The target is the ATP synthase epsilon chain from Nitrospirota.

Target sequence: MAKNFKLVIITMEKTVYDSEVIYIIAPGDIGYLGVLPDHAPLITSLRTGNLDITDQNGAKSRMIINGGFMEVLNNTVTILADSIL

Starting antibody Fv, numbered sequentially along each chain: VH: QVQLQQSGPRLVRPSQTLSLTCAISGDSISNSSYANSWIRQSPSRGLEWLGRTFHLSSWNNDYAVSVKSRITVNPDTSRNQFTLQLNSVTPEDTALYYCARLILLPPLDDDYYSDYWGQGTLVTVSS VL: QSALTQPASVSGSPGQSITISCTGTSSLADLLDFVNWYQQHPDKAPKVLLYEANKRASGVSSRFSGSKSGNTASLTISGLQAEDQADYHCSSPTSDGTWVFGGGTKLTVL

Predicted complex (target, then binder):
């Protein structure tokens, strides 16, 4: 059972975040959703909102992302965001 | 604790490049909690957000559409400072310029939320 | 021609409550959930009062509160004091990941 997963956040121009994390809460279109390691495959659209990140050291932080899509596959979460606010 | 010290010329001629520097003390320029930003203020246009540089997994920049073709904001990690370069200035670029460390990625386990601003540099663009 | 419209001035007497509006286009309605409010005294840099529409920055008096409905954000100052006389600015993110300020509001305490 994995302890971490990779979070990659990409805007139109480049990768802005690429790191190992233990938990995220993402702003899904129909509600916030949490992702833990080894999460089942999923693709969802995101609304503008808070992305909460718990890093591999347990530190918690928040960024505002401006829409986009999230894919969970093979213990990797990829967010294609329109921008970081 | 955290303080921003601005420096740079107060008079720039039209068509030249305006260059300003913001030195940070009390915190690292690479602290992902903050975006290292430039804002200017004029009587006719009020406050204008110009652009920022910040570090997450890499250094990133965002620039206001109105100046995107002329602006560069660069970090200098060795000197713990960041710069504004604004090319091809005109008298419409005359303004009070501020550097600021605005909140980007605040730690959720810390109750302190605030920003930090320099004192401002009045730059006149005139022949 | 700011994307955010504020009244140019407001006034109030000590002890009263006043409200300053910040209205964006309809396209900004969801982005105003993340509006910031700044206070600026004469000859000083701005300082954040509120963020995410209604959250107070550190050290900010509970006399300052904020709300947002649709494409209008509001800053309310209760128990108005002489020290509140200042310029107040709202700021919002835009859909392209940049930020804009309102035109600013001069508050006069009578």

All structures and effects on binding described here are a model's predictions, not measurements.

## Candidate 1: VL p.Phe34Leu

Against the running best, still the starting design, VL p.Phe34Leu loses on predicted affinity. In CDR-L1, Phe34 rests against target Gly49 and Ile64, whereas leucine keeps only Ile64. A flat ring probably covers the surface at glycine better than a branched side chain can.

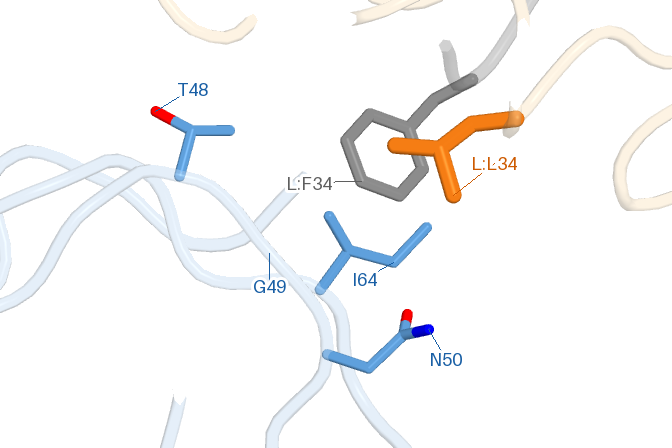
VL p.Phe34Leu near target Gly49 and Ile64, with the old side chain gray, the new one orange and target residues blue. In every panel, a dashed line is a polar contact in that particular model; the text goes by what most predictions agree on, which may be fewer bonds.

## Candidate 2: VL p.Gly97His

Predicted binding after VL p.Gly97His is far worse than that of the running best. Gly97 in CDR-L3 only grazes target Ser83, Ile84 and Leu85. With histidine the complex cannot be modelled reliably, so crowding is only a possible explanation.

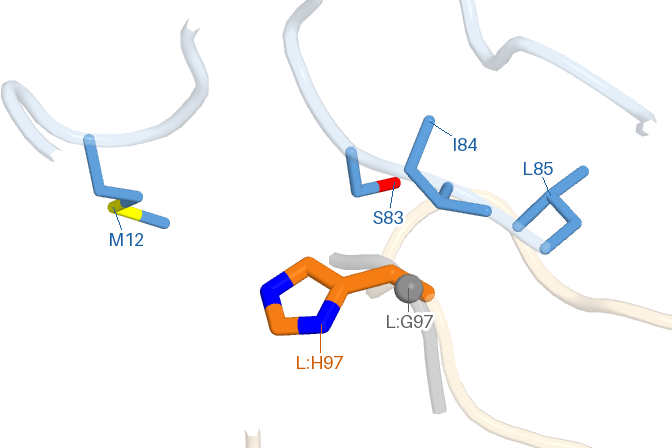
VL p.Gly97His near target Ser83, Ile84 and Leu85.

## Candidate 3: VL p.Gly97Leu

In the modelled complex, VL p.Gly97Leu is an affinity-reducing change. Leucine makes fuller contact with target Ser83, but VH Arg52 loses its hydrogen bond to the target Leu85 backbone, and VH Leu105 leaves target Ser61 and Arg62. Bulk here seems to unsettle contacts elsewhere.

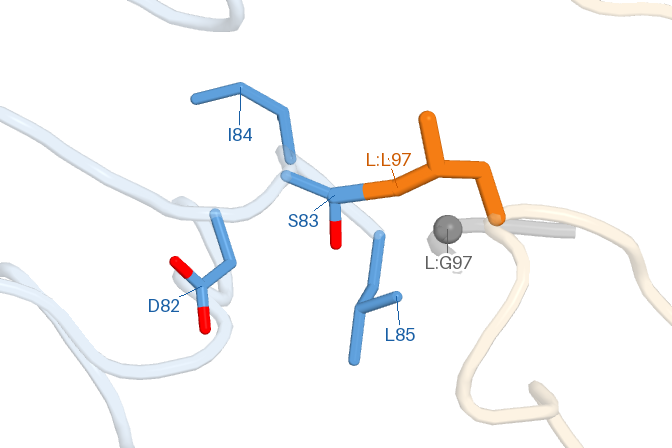
VL p.Gly97Leu beside target Asp82 through Leu85.

## Candidate 4: VL p.Gly97Ala

Against the running best, VL p.Gly97Ala roughly ties on predicted affinity. Like glycine, alanine just brushes target Ser83 through Leu85. A methyl group apparently fits without adding anything useful, and glycine stays.

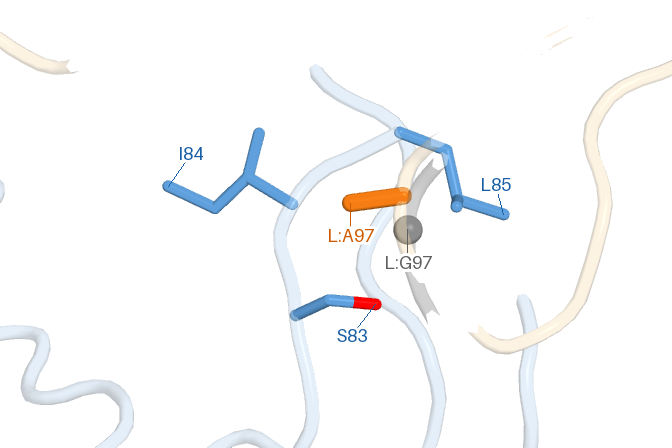
VL p.Gly97Ala near target Ser83, Ile84 and Leu85.

## Candidate 5: VH p.Leu104Trp

Computed binding after VH p.Leu104Trp is worse than that of the running best. Leu104 in CDR-H3 skims target Arg62, Met63, Ile84 and Leu85, while tryptophan hydrogen-bonds to the Leu85 backbone. VH Leu56 gains contact with target Tyr17, but VH Leu105 loses target Ser61. Accommodating the large indole may cost more than the new contacts return.

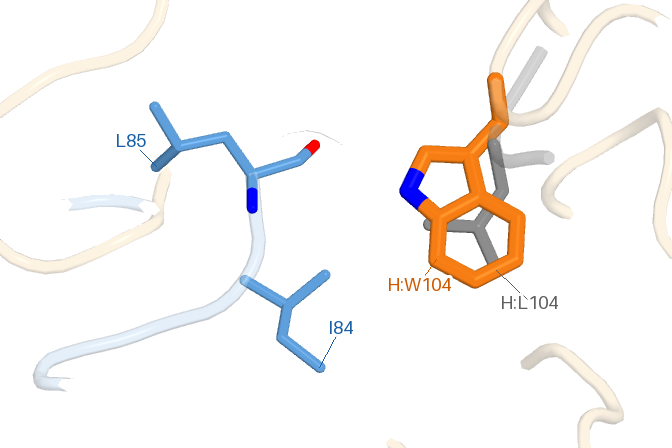
VH p.Leu104Trp beside target Ile84 and Leu85.

## Candidate 6: VL p.Phe34Thr

VL p.Phe34Thr is predicted to be a strongly affinity-reducing change. No dependable structure emerges, but small, polar threonine is presumably a poor substitute for the ring covering target Gly49 and Ile64.

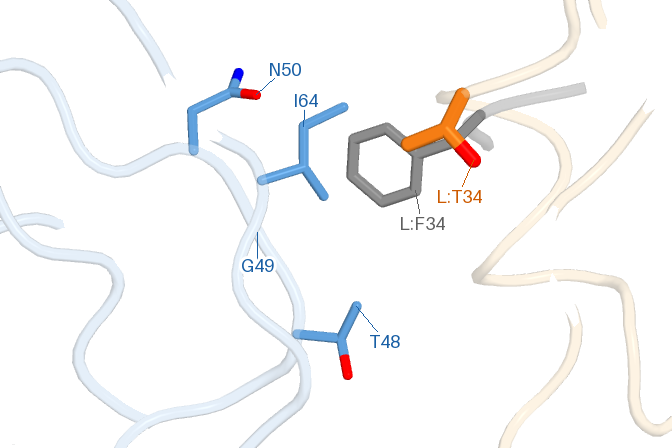
VL p.Phe34Thr near target Gly49 and Ile64.

## Candidate 7: VL p.Pro93Leu

Against the running best, VL p.Pro93Leu loses on computed affinity. Either residue at this CDR-L3 position contacts target Leu85. With leucine, however, VH Arg52 trades its hydrogen bond to the Leu85 backbone for packing, and VH Leu105 loses target Ser61 and Arg62. Rigid proline may help keep these contacts aligned.

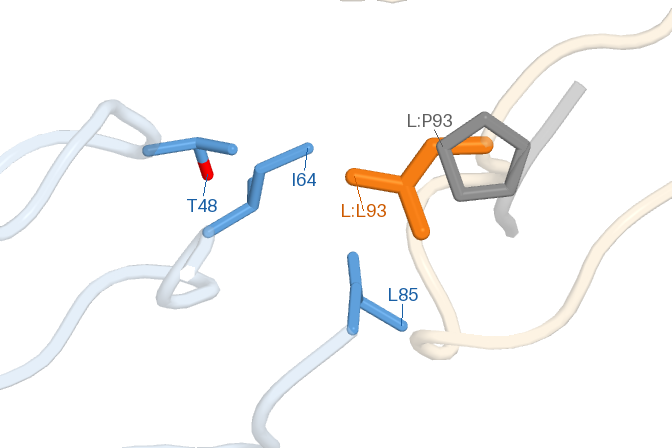
VL p.Pro93Leu near target Thr48, Ile64 and Leu85.

## Candidate 8: VL p.Pro93Met

Binding after VL p.Pro93Met is expected to be worse than that of the running best. Methionine reaches target Ile84 as well as Leu85, while VH Phe54 gains contact with Ile84 and VL Phe34 with Leu85. Yet the hydrogen bond from the VL Ser95 backbone to target Asn66 disappears, suggesting that loop shape matters more here than extra packing.

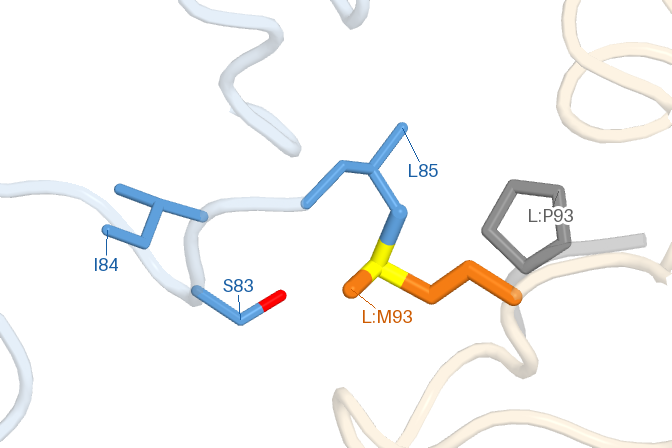
VL p.Pro93Met beside target Ser83, Ile84 and Leu85.

## Candidate 9: VL p.Ser95Glu

In the modelled complex, VL p.Ser95Glu is an essentially affinity-neutral change. Both residues hydrogen-bond to target Asn66 through the CDR-L3 backbone, which probably explains why the swap matters little. Serine stays.

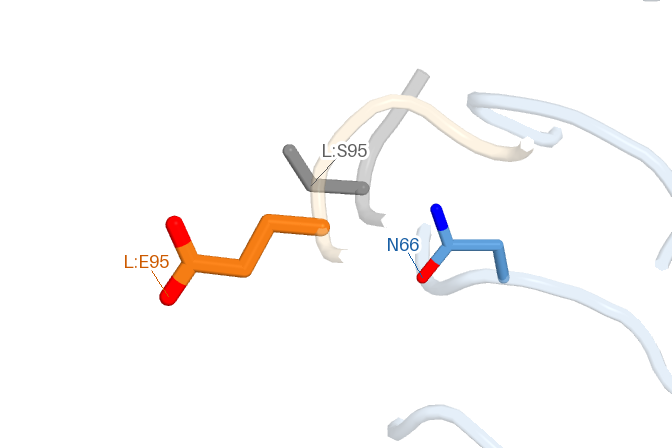
VL p.Ser95Glu beside target Asn66.

## Candidate 10: VH p.Ser33Gly

Against the running best, VH p.Ser33Gly wins on predicted affinity and is carried forward. Neither residue at this CDR-H1 position touches the target consistently, so contacts do not explain the gain. Glycine might let the loop adopt a more favorable conformation.

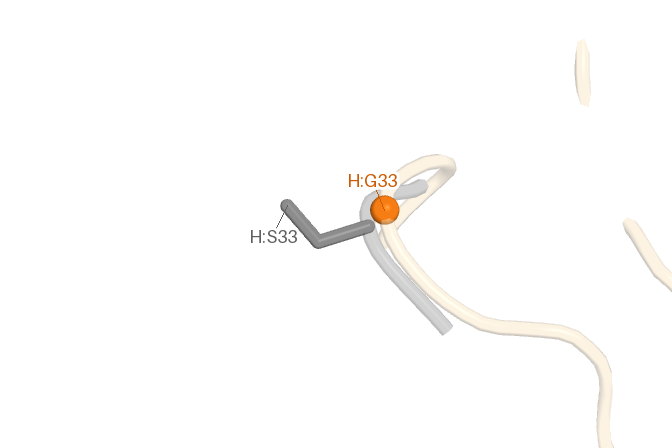
VH p.Ser33Gly, with no target residue near enough to show.

## Candidate 11: VH p.Asn60Trp

Predicted binding after VH p.Asn60Trp is far worse than that of the new running best. Asn60 in CDR-H2 lies against target Val16. Tryptophan may be too large to fit beside this strand, though the resulting structure is too uncertain to tell.

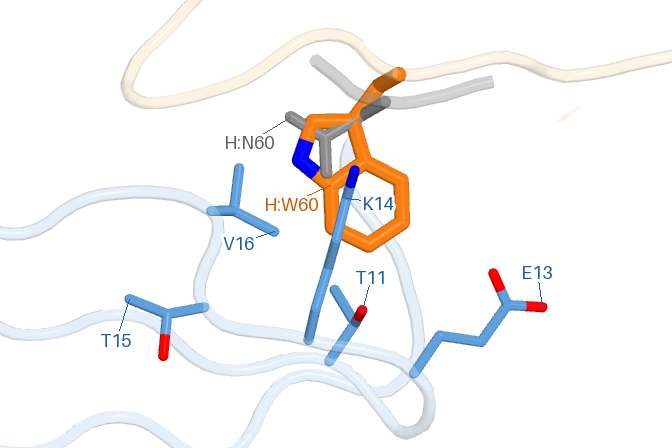
VH p.Asn60Trp near target Lys14, Thr15 and Val16.

## Candidate 12: VL p.Phe34Glu

VL p.Phe34Glu is computed to be a sharply affinity-reducing change. It gives no trustworthy model of the complex. Replacing the ring over target Gly49 and Ile64 with a carboxylate plausibly sacrifices packing and puts a charge against a nonpolar patch.

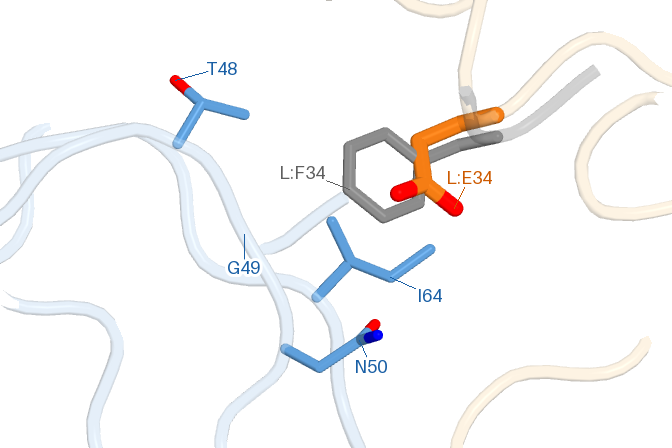
VL p.Phe34Glu near target Gly49 and Ile64.

## Candidate 13: VL p.Phe34Tyr

Against the running best, VL p.Phe34Tyr loses on modelled affinity. Tyrosine preserves the contacts with target Gly49 and Ile64 and adds a hydrogen bond to Asn50, so the contacts leave the loss unexplained. One possibility is the cost of stripping water from the hydroxyl.

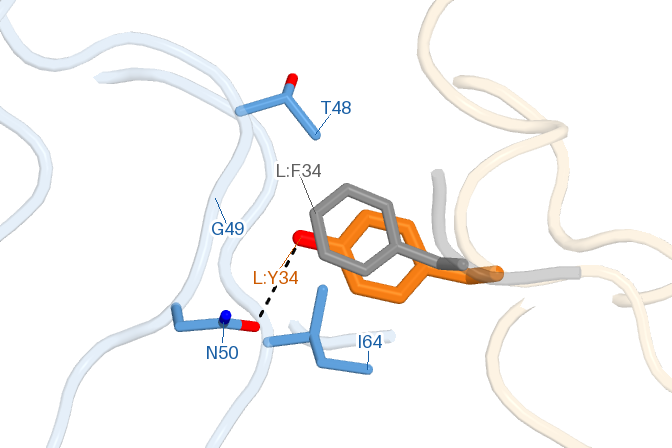
VL p.Phe34Tyr near target Gly49, Asn50 and Ile64.

## Candidate 14: VH p.Leu105His

Computed binding after VH p.Leu105His is far worse than that of the running best. Like leucine, histidine lies along target Ser61, Arg62 and Met63, and it adds hydrogen bonds to the backbone of the last two. VH Leu56 also reaches Met63.

However, two backbone-to-backbone hydrogen bonds vanish: VH Pro106 with target Arg62, and VH Leu108 with target Lys60. VH Ser58 also loses its bond to the target Thr15 backbone. Satisfying the polar ring appears to disrupt the pairing of CDR-H3 with the target strand.

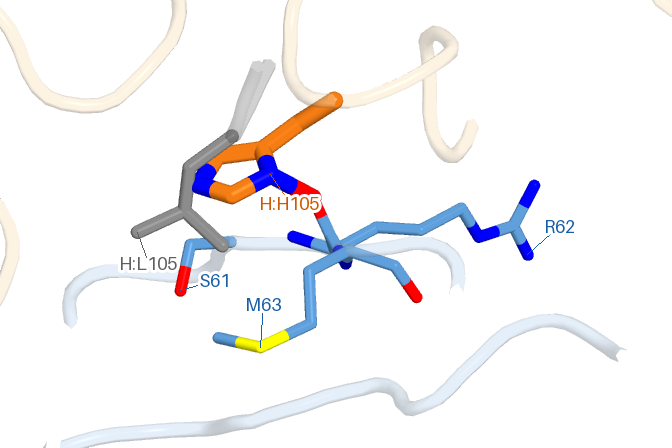
VH p.Leu105His beside target Ser61, Arg62 and Met63.

## Candidate 15: VH p.Pro106Ile

In the modelled complex, VH p.Pro106Ile is a strongly affinity-enhancing change, and it joins VH p.Ser33Gly in the running best. Isoleucine keeps proline's backbone hydrogen bond with target Arg62 and also packs against that residue. VH Asp109 gains packing with target Lys60, although VH Leu105 gives up target Ser61 and Arg62.

Arginine has a nonpolar stem beneath its charged tip, which may suit isoleucine. Beta-branched residues also favor an extended backbone, so the mutation could steady CDR-H3 along the target strand.

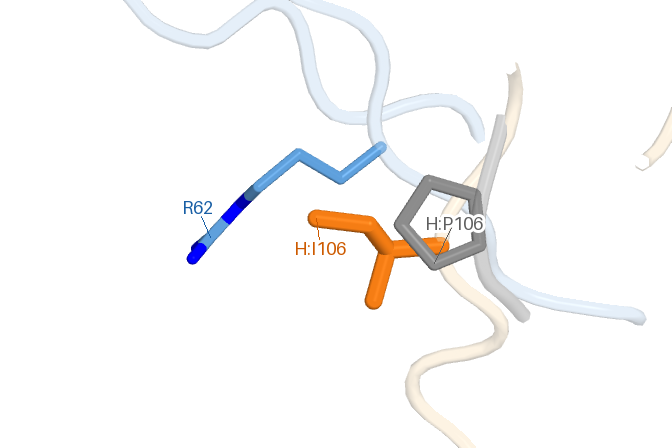
VH p.Pro106Ile beside target Arg62.

## Candidate 16: VL p.Phe34Tyr

Against the updated running best, VL p.Phe34Tyr roughly ties on predicted affinity. Tyrosine again retains target Gly49 and Ile64 and bonds to Asn50. The same contacts accompanied a loss before VH Ile106 was present, so a mutation's effect can apparently depend on its background. Phenylalanine stays.

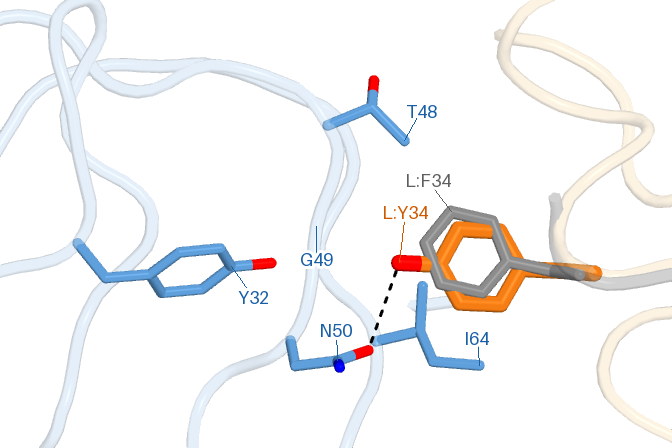
VL p.Phe34Tyr near target Tyr32, Gly49, Asn50 and Ile64.

## Candidate 17: VH p.Leu104Phe

Predicted binding after VH p.Leu104Phe is on par with that of the running best. Phenylalanine settles against target Ile84 and Leu85, which leucine only grazes, and VH Leu105 regains target Ser61 and Arg62. Meanwhile, VH Ser57 loses its packing against target Asp18. These changes may offset one another, and leucine stays.

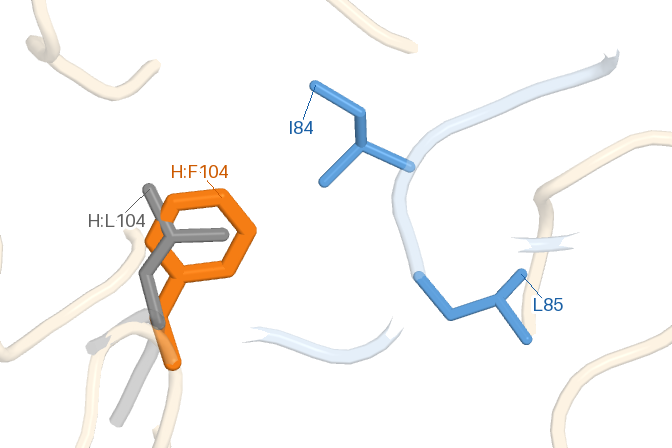
VH p.Leu104Phe beside target Ile84 and Leu85.

## The design and its interface

The overall best carries VH p.Ser33Gly/p.Pro106Ile with VL unchanged. It is predicted to bind far better than the starting design, through a confidently modelled interface.

Final sequence: VH: QVQLQQSGPRLVRPSQTLSLTCAISGDSISNSGYANSWIRQSPSRGLEWLGRTFHLSSWNNDYAVSVKSRITVNPDTSRNQFTLQLNSVTPEDTALYYCARLILLIPLDDDYYSDYWGQGTLVTVSS VL: QSALTQPASVSGSPGQSITISCTGTSSLADLLDFVNWYQQHPDKAPKVLLYEANKRASGVSSRFSGSKSGNTASLTISGLQAEDQADYHCSSPTSDGTWVFGGGTKLTVL

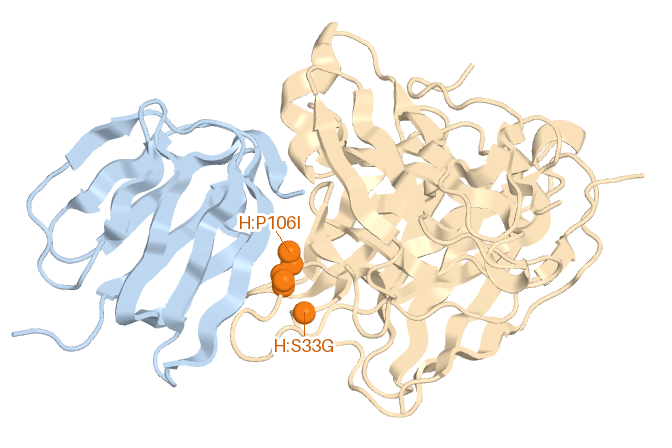
The whole complex, with the target pale blue, the binder pale orange and VH p.Ser33Gly/p.Pro106Ile as orange spheres.

The predictions favor a binder whose CDR-H3 pairs with the target strand from Lys60 to Met63. That means backbone hydrogen bonds from VH positions 106 and 108, with nonpolar side chains alongside: leucine at 105 and 108, and isoleucine at 106. VL Glu52 adds a salt bridge to target Arg62. In CDR-H2, VH Ser57 through Asn60 hold target Lys14 through Asp18, with compact asparagine preferred to tryptophan at 60. Outside the direct contacts, glycine is favored over serine at VH 33.

In VL, the predictions favor phenylalanine at 34 over target Gly49 and Ile64, proline at 93, and glycine or alanine at 97. VL Pro93 and Trp99 pack against target Leu85, while VH Arg52 bonds to the backbone there. VL 95 reaches target Asn66 through its own backbone and accepts serine or glutamate.

The models argue against losing the ring at VL 34, adding bulk at VL 93 or 97, and placing tryptophan at VH 104 or histidine at VH 105. In these candidates, new contacts gained at the expense of existing backbone hydrogen bonds consistently come with weaker predicted binding.